Client: The target is a DUF4398 domain-containing protein from Sphingomonadales: MATLISACAGSADRYPSLSLRDFERVQGQFPTADSQPEQLRPSPLPVAAVEQISDAIGEARTRHSQFLAQAEKARGVVSAARGSNPDDKRWAMALIEIAELDSHHGVTTGLLADLDALYAKASLEFQQREEVAQAQAEIAQMVASEQQTIDELAGLLGPA

The starting minibinder is: NSKEELIEEKIKPAFGFLMKMVRKALKKGGSKSLSDSDLEELVKKVFKAMSIIEKVVKEEVED

The predicted pose of the binder on its target:
Amino acid sequence: MATLISACAGSADRYPSLSLRDFERVQGQFPTADSQPEQLRPSPLPVAAVEQISDAIGEARTRHSQFLAQAEKARGVVSAARGSNPDDKRWAMALIEIAELDSHHGVTTGLLADLDALYAKASLEFQQREEVAQAQAEIAQMVASEQQTIDELAGLLGPA
Amino acid sequence: NSKEELIEEKIKPAFGFLMKMVRKALKKGGSKSLSDSDLEELVKKVFKAMSIIEKVVKEEVED
Repeated sequence: MATLISACAGSADRYPSLSLRDFERVQGQFPTADSQPEQLRPSPLPVAAVEQISDAIGEARTRHSQFLAQAEKARGVVSAARGSNPDDKRWAMALIEIAELDSHHGVTTGLLADLDALYAKASLEFQQREEVAQAQAEIAQMVASEQQTIDELAGLLGPA
Repeated sequence: NSKEELIEEKIKPAFGFLMKMVRKALKKGGSKSLSDSDLEELVKKVFKAMSIIEKVVKEEVED
């Protein structure tokens, strides 16, 4: 005899919406975020990758700080050279300053590219990527700010 | 470090950025080819600018 009931599962009429008690239980266990309930979770990043992220952010912050300090000096030099031409020593001094900013910016941009590659690798290996993405976002902000500064100063120096 | 190495470490980035500016200016002109006269003038401008940049860098390093 037995049975089933379970059967009834079918008790379809119980279904729906109604199993509020069941919903309450499930709600407590099932994250409401868009989790992936039956999929495996991505594996953690290897220690080497975590260290790579930390090193990249540290270097980017240092280089960006150097960029900002150099940019403050460069603004004065570029302002003094505004309206000059390449025959003028002042123009040459301004170009040298902007070129040094561009050199710092190249390092920062390279660090972002390194993290982009790490993100792609983590994606292919089904690894967690939030830490990489956070680092990418921080360095991308630096890159964008630096590029804007370089473009501004180059525009002040002369027509293209 | 020799003074010559220090000078070159400043000259290379300056030349690199100058050429970035030149390439950007040429892109704004579209794909129009340069006349021989335009190309000669461009080369002279780049050479003169680099000559002055070199003097500035030498003075900075040697003083």

Consultant: Every structure and binding effect here is a model's prediction, not an experimental finding.

Client: What does the swap Ile52Phe do? Ile52, in the binder's second helix, rests against target Asp87.

Consultant: Predicted affinity falls. The ring reaches target Lys89 too, and binder Ala49 meets target Trp91, but the binder loses its Lys48 salt bridge and Val57 contact. The extra bulk probably shifts the helix.

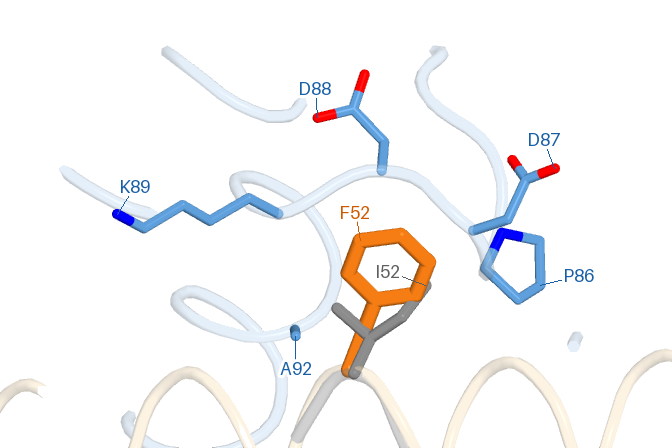
Ile52Phe near target Asp87 and Lys89, with the old side chain gray, the new one orange and target residues blue. Each close-up shows one of several predicted models, with close polar atoms joined by dashes; the text counts only contacts that most of the models share.

Client: And Ile53Met, where isoleucine packs against target Ala92, Leu95 and Ile96?

Consultant: That lowers predicted affinity. Methionine keeps all three partners, but binder Val57 leaves target Ile96. A compact, branched side chain may seat the helix better.

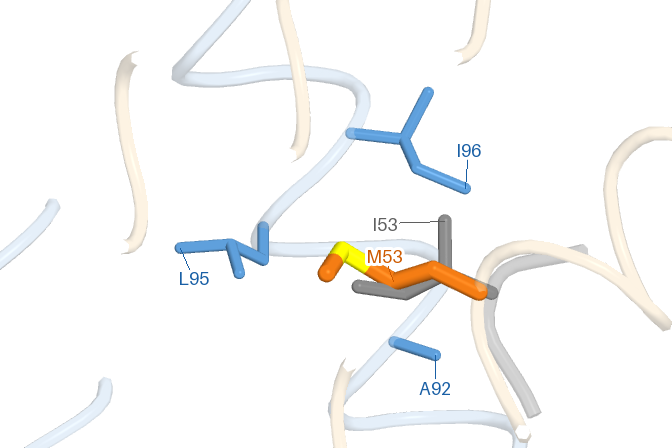
Ile53Met with target Ala92, Leu95 and Ile96.

Client: In the first helix, Lys20 forms a salt bridge with target Asp102. What about Lys20Arg?

Consultant: Predicted affinity drops. Arginine makes the same bridge, so the contacts don't explain why.

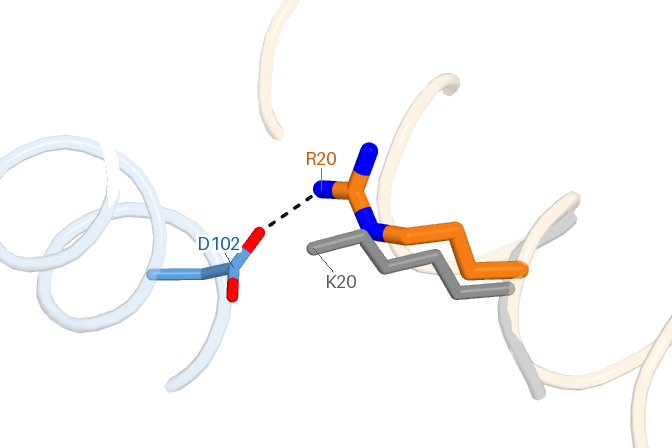
Lys20Arg beside target Asp102.

Client: Suppose Leu18Glu and Val56Ala come together. Leu18 touches target Leu95, while Val56 lies against Lys89, Met93 and Ile96.

Consultant: Predicted affinity falls sharply, and the binder has no reliable placement. Charging one hydrophobic contact and shrinking another could both hurt, but this design can't separate them.

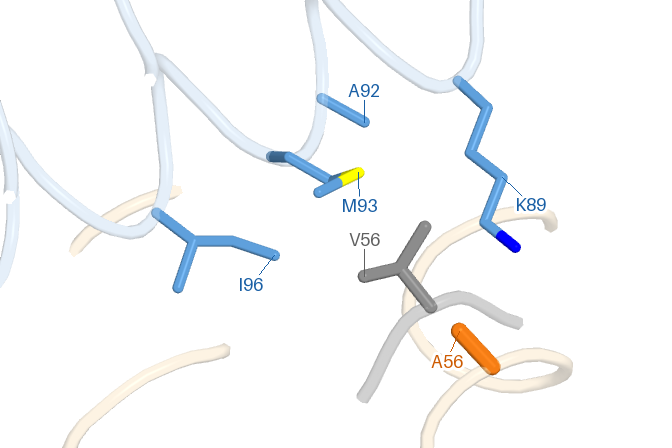
Val56Ala, laid onto the earlier design's pose, with target Lys89, Ala92, Met93 and Ile96.

Client: How does Glu59Arg fare? The glutamate pairs with target Lys89.

Consultant: Down goes predicted affinity. Two positive charges now sit close together, so repulsion probably replaces attraction.

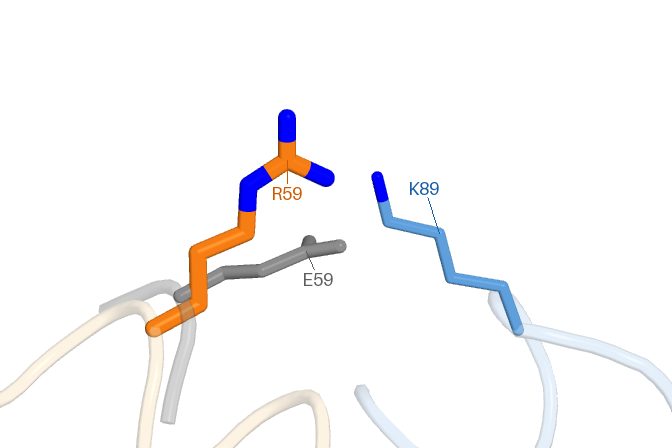
Glu59Arg beside target Lys89.

Client: Take Phe17Tyr with Leu18Tyr. Phe17 contacts target Leu95, Ile98, Ala99, Asp102, Ile150 and Ala154, and Leu18 contacts Leu95.

Consultant: Predicted affinity is about level, so the starting design remains the running best. Tyr17 keeps every partner except Ala154, while Tyr18 adds target Trp91 and Ala160. Both rings seem to fit, though opposing effects could be cancelling.

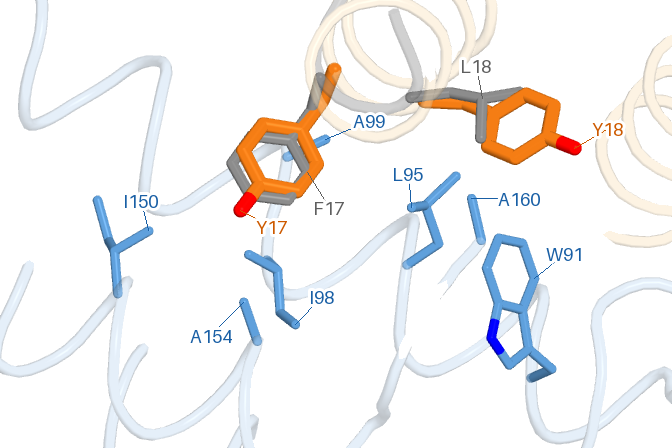
Phe17Tyr and Leu18Tyr among target Trp91, Leu95, Ile98, Ala99, Ile150 and Ala160.

Client: What if Leu18Ile alone alters that contact with target Leu95?

Consultant: The design loses predicted affinity. Isoleucine still touches Leu95, but branching nearer the backbone may fit this surface less well.

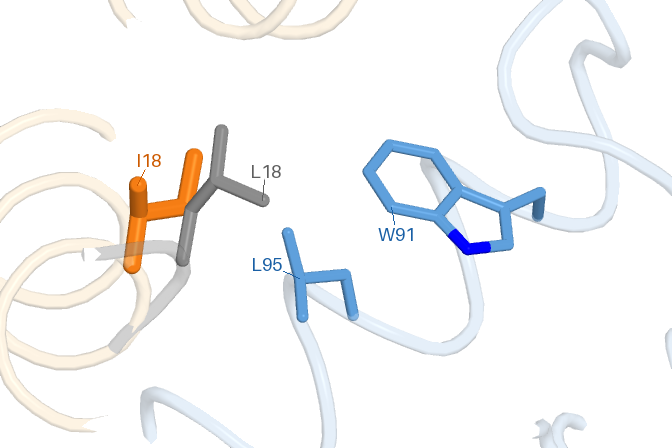
Leu18Ile near target Trp91 and Leu95.

Client: What about Lys24Tyr plus Ile52Asp? Lys24 bridges to target Asp151, and Ile52 sits against Asp87.

Consultant: There is a large fall in predicted affinity, with no dependable binding arrangement. The pair removes a salt bridge and puts an acid near the target's Asp87 and Asp88. Either could be responsible.

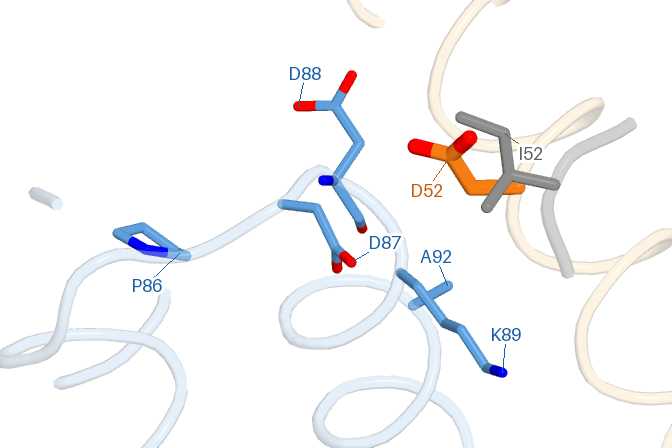
Ile52Asp by the target's Pro86, Asp87, Asp88 and Lys89.

Client: And Leu18Arg, again replacing the leucine against target Leu95?

Consultant: Predicted affinity plunges, and the binder's position becomes uncertain. The nonpolar surface around target Trp91 and Leu95 probably accommodates a charge poorly.

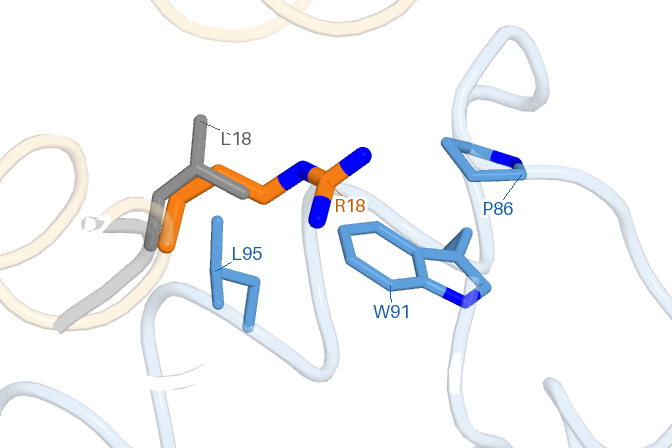
Leu18Arg near target Pro86, Trp91 and Leu95.

Client: Val56 nestles among target Lys89, Met93 and Ile96. What does Val56Glu do?

Consultant: It reduces predicted affinity and leaves no trustworthy model of the complex. Despite the nearby lysine, covering Met93 and Ile96 with an acid is probably costly.

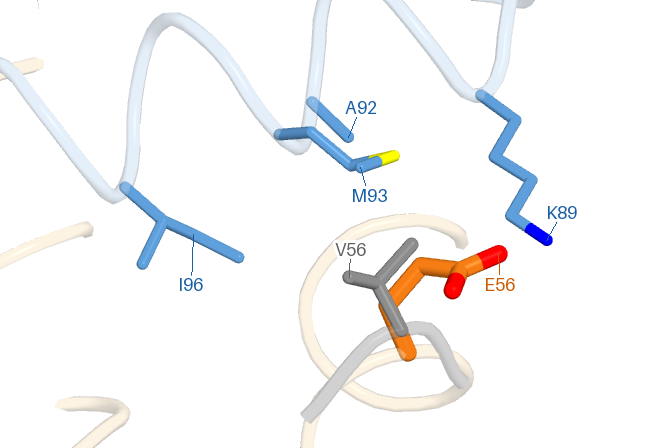
Val56Glu with target Lys89, Ala92, Met93 and Ile96.

Client: How about Val56Leu, against those same three residues?

Consultant: Predicted affinity declines. Leucine adds target Ala92, but binder Ile53 loses Leu95, Val57 loses Ile96, and Glu59 loses its bridge to Lys89. The larger side chain seems to push its neighbors off the target.

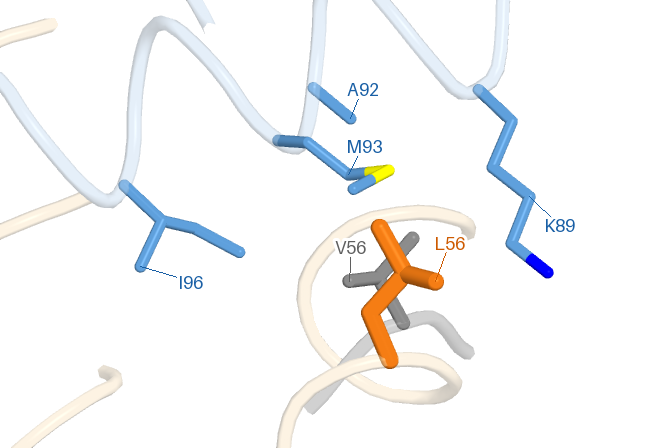
Val56Leu with target Lys89, Ala92, Met93 and Ile96.

Client: Consider Leu18Val with Lys48Asn. Leu18 meets target Leu95, and Lys48 both packs and forms a salt bridge with Asp87.

Consultant: Predicted affinity falls steeply, and no convincing complex emerges. Valine may repeat isoleucine's poor fit with less reach, while asparagine gives up the charge. Their separate effects are unknown.

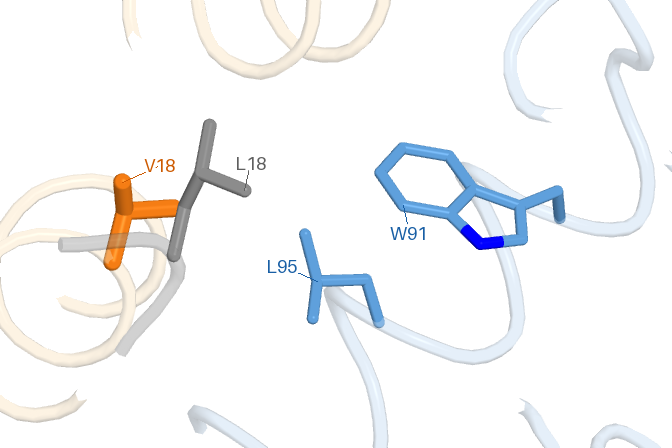
Leu18Val near target Trp91 and Leu95.

Client: What about Ala25Gln and Lys45Arg, one in each helix? Neither original residue touches the target steadily.

Consultant: Predicted affinity rises, and this becomes the running best. Gln25 packs against target Pro159, and Arg45 hydrogen-bonds to the backbone of Ala160. Together they appear to extend the interface onto the target's C-terminal tail, though neither can be credited alone.

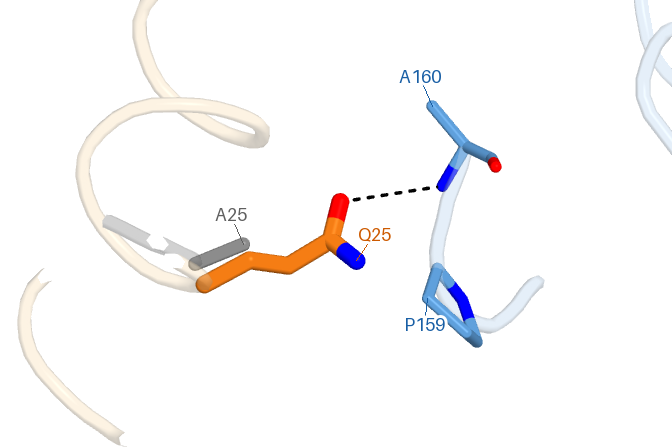
Ala25Gln near target Pro159 and Ala160.

Client: On that background, what does Ile53Phe do where isoleucine meets target Ala92, Leu95 and Ile96?

Consultant: It brings a large drop in predicted affinity. The ring adds target Trp91, but binder Gln25 loses Pro159 and Val57 loses Ile96. As with methionine, a side chain reaching farther than isoleucine seems to unseat other contacts.

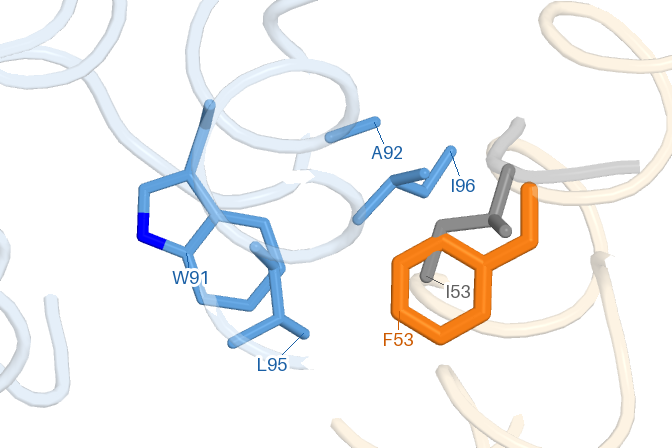
Ile53Phe with target Trp91, Ala92, Leu95 and Ile96.

Client: Pro13, in the first helix, only grazes target Ala99. What happens with Pro13Ile?

Consultant: Predicted affinity goes up, so this swap joins Gln25 and Arg45 in the running best. Ile13 packs against target Ala99 and Ser103, although binder Phe17 loses Ala154. The added packing probably helps, and removing proline may also steady the helix.

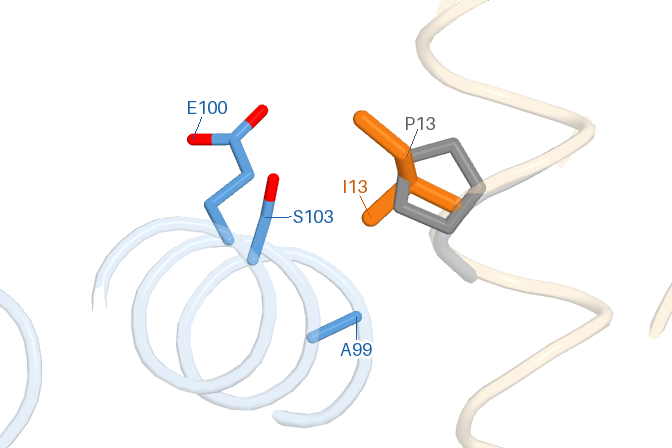
Pro13Ile near target Ala99, Glu100 and Ser103.

Client: And Lys10Leu, where the lysine bridges to target Glu100?

Consultant: Here predicted affinity falls. Leucine touches Glu100 but cannot pair with its charge, which is the likely cost. Binder Ile52 also loses a contact it has with target Ala92 in the running best.

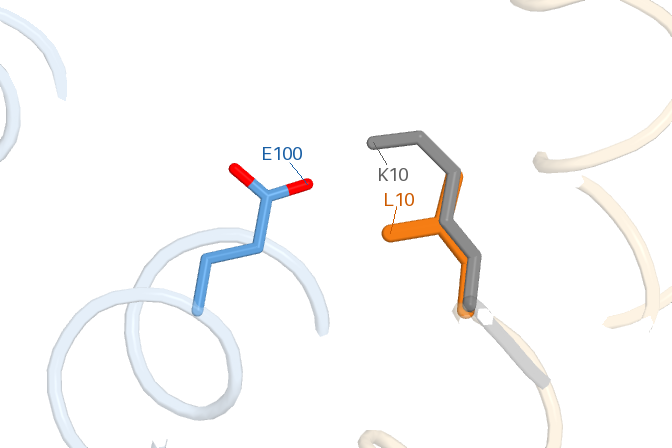
Lys10Leu beside target Glu100.

Client: What does Lys48Thr do, given the lysine's packing and salt bridge with target Asp87?

Consultant: Predicted affinity hardly moves, and the swap isn't kept. Threonine still packs against Asp87, so the bridge looks dispensable here. That suggests the lost charge may not explain the fall with Leu18Val and Lys48Asn.

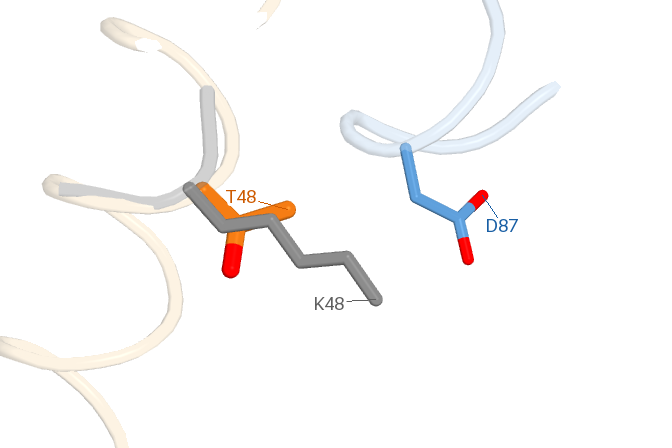
Lys48Thr beside target Asp87.

Client: And Ile52Val, where isoleucine now touches target Asp87 and Ala92?

Consultant: Predicted affinity is essentially unchanged, and the running best keeps isoleucine. Valine holds both contacts, suggesting that a modest hydrophobic side chain is enough.

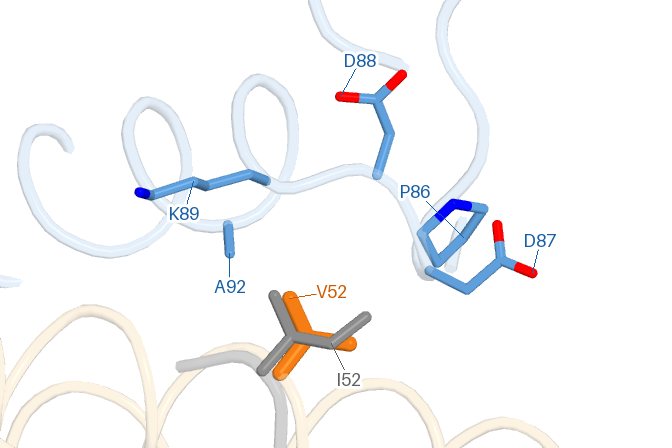
Ile52Val near target Asp87, Lys89 and Ala92.

Client: Which design is best overall?

Consultant: The one carrying Pro13Ile, Ala25Gln and Lys45Arg. Its predicted affinity is far above the starting design's, and its interface is modelled with confidence. Its sequence is: NSKEELIEEKIKIAFGFLMKMVRKQLKKGGSKSLSDSDLEELVKRVFKAMSIIEKVVKEEVED

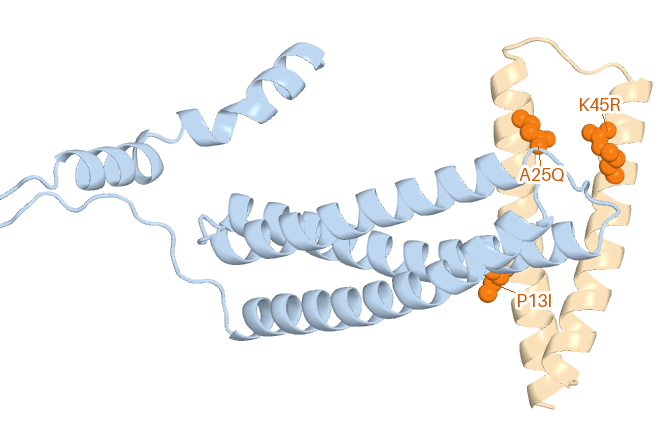
The final complex, with the target pale blue, the binder pale orange and side chains that differ from the start as orange spheres.

Client: So what does this target want from a binder?

Consultant: The predictions favor closely fitted hydrophobic side chains along the target helix from Trp91 to Ser103. On the binder's first helix, that means Ile13 against Ala99 and Ser103, an aromatic ring at 17, and leucine at 18. Tyrosines at 17 and 18 are tolerated together. On the second helix, it means Ile53 and Val56 over the target's Ala92, Met93 and Ile96 patch, with Val57 alongside and isoleucine or valine at 52.

Around that core, they favor binder Lys10 with target Glu100, Lys20 with Asp102, and Glu59 with Lys89, plus Gln25 and Arg45 together at the target's tail. The binder's bridges from Lys48 and Lys24 seem less essential: threonine can replace the first, and the second is absent from the final model.

They disfavor charges at binder positions 18 and 56, branching near the backbone at 18, a positive charge at 59, and longer or bulkier side chains at 52, 53 and 56, where a new contact tends to cost existing ones.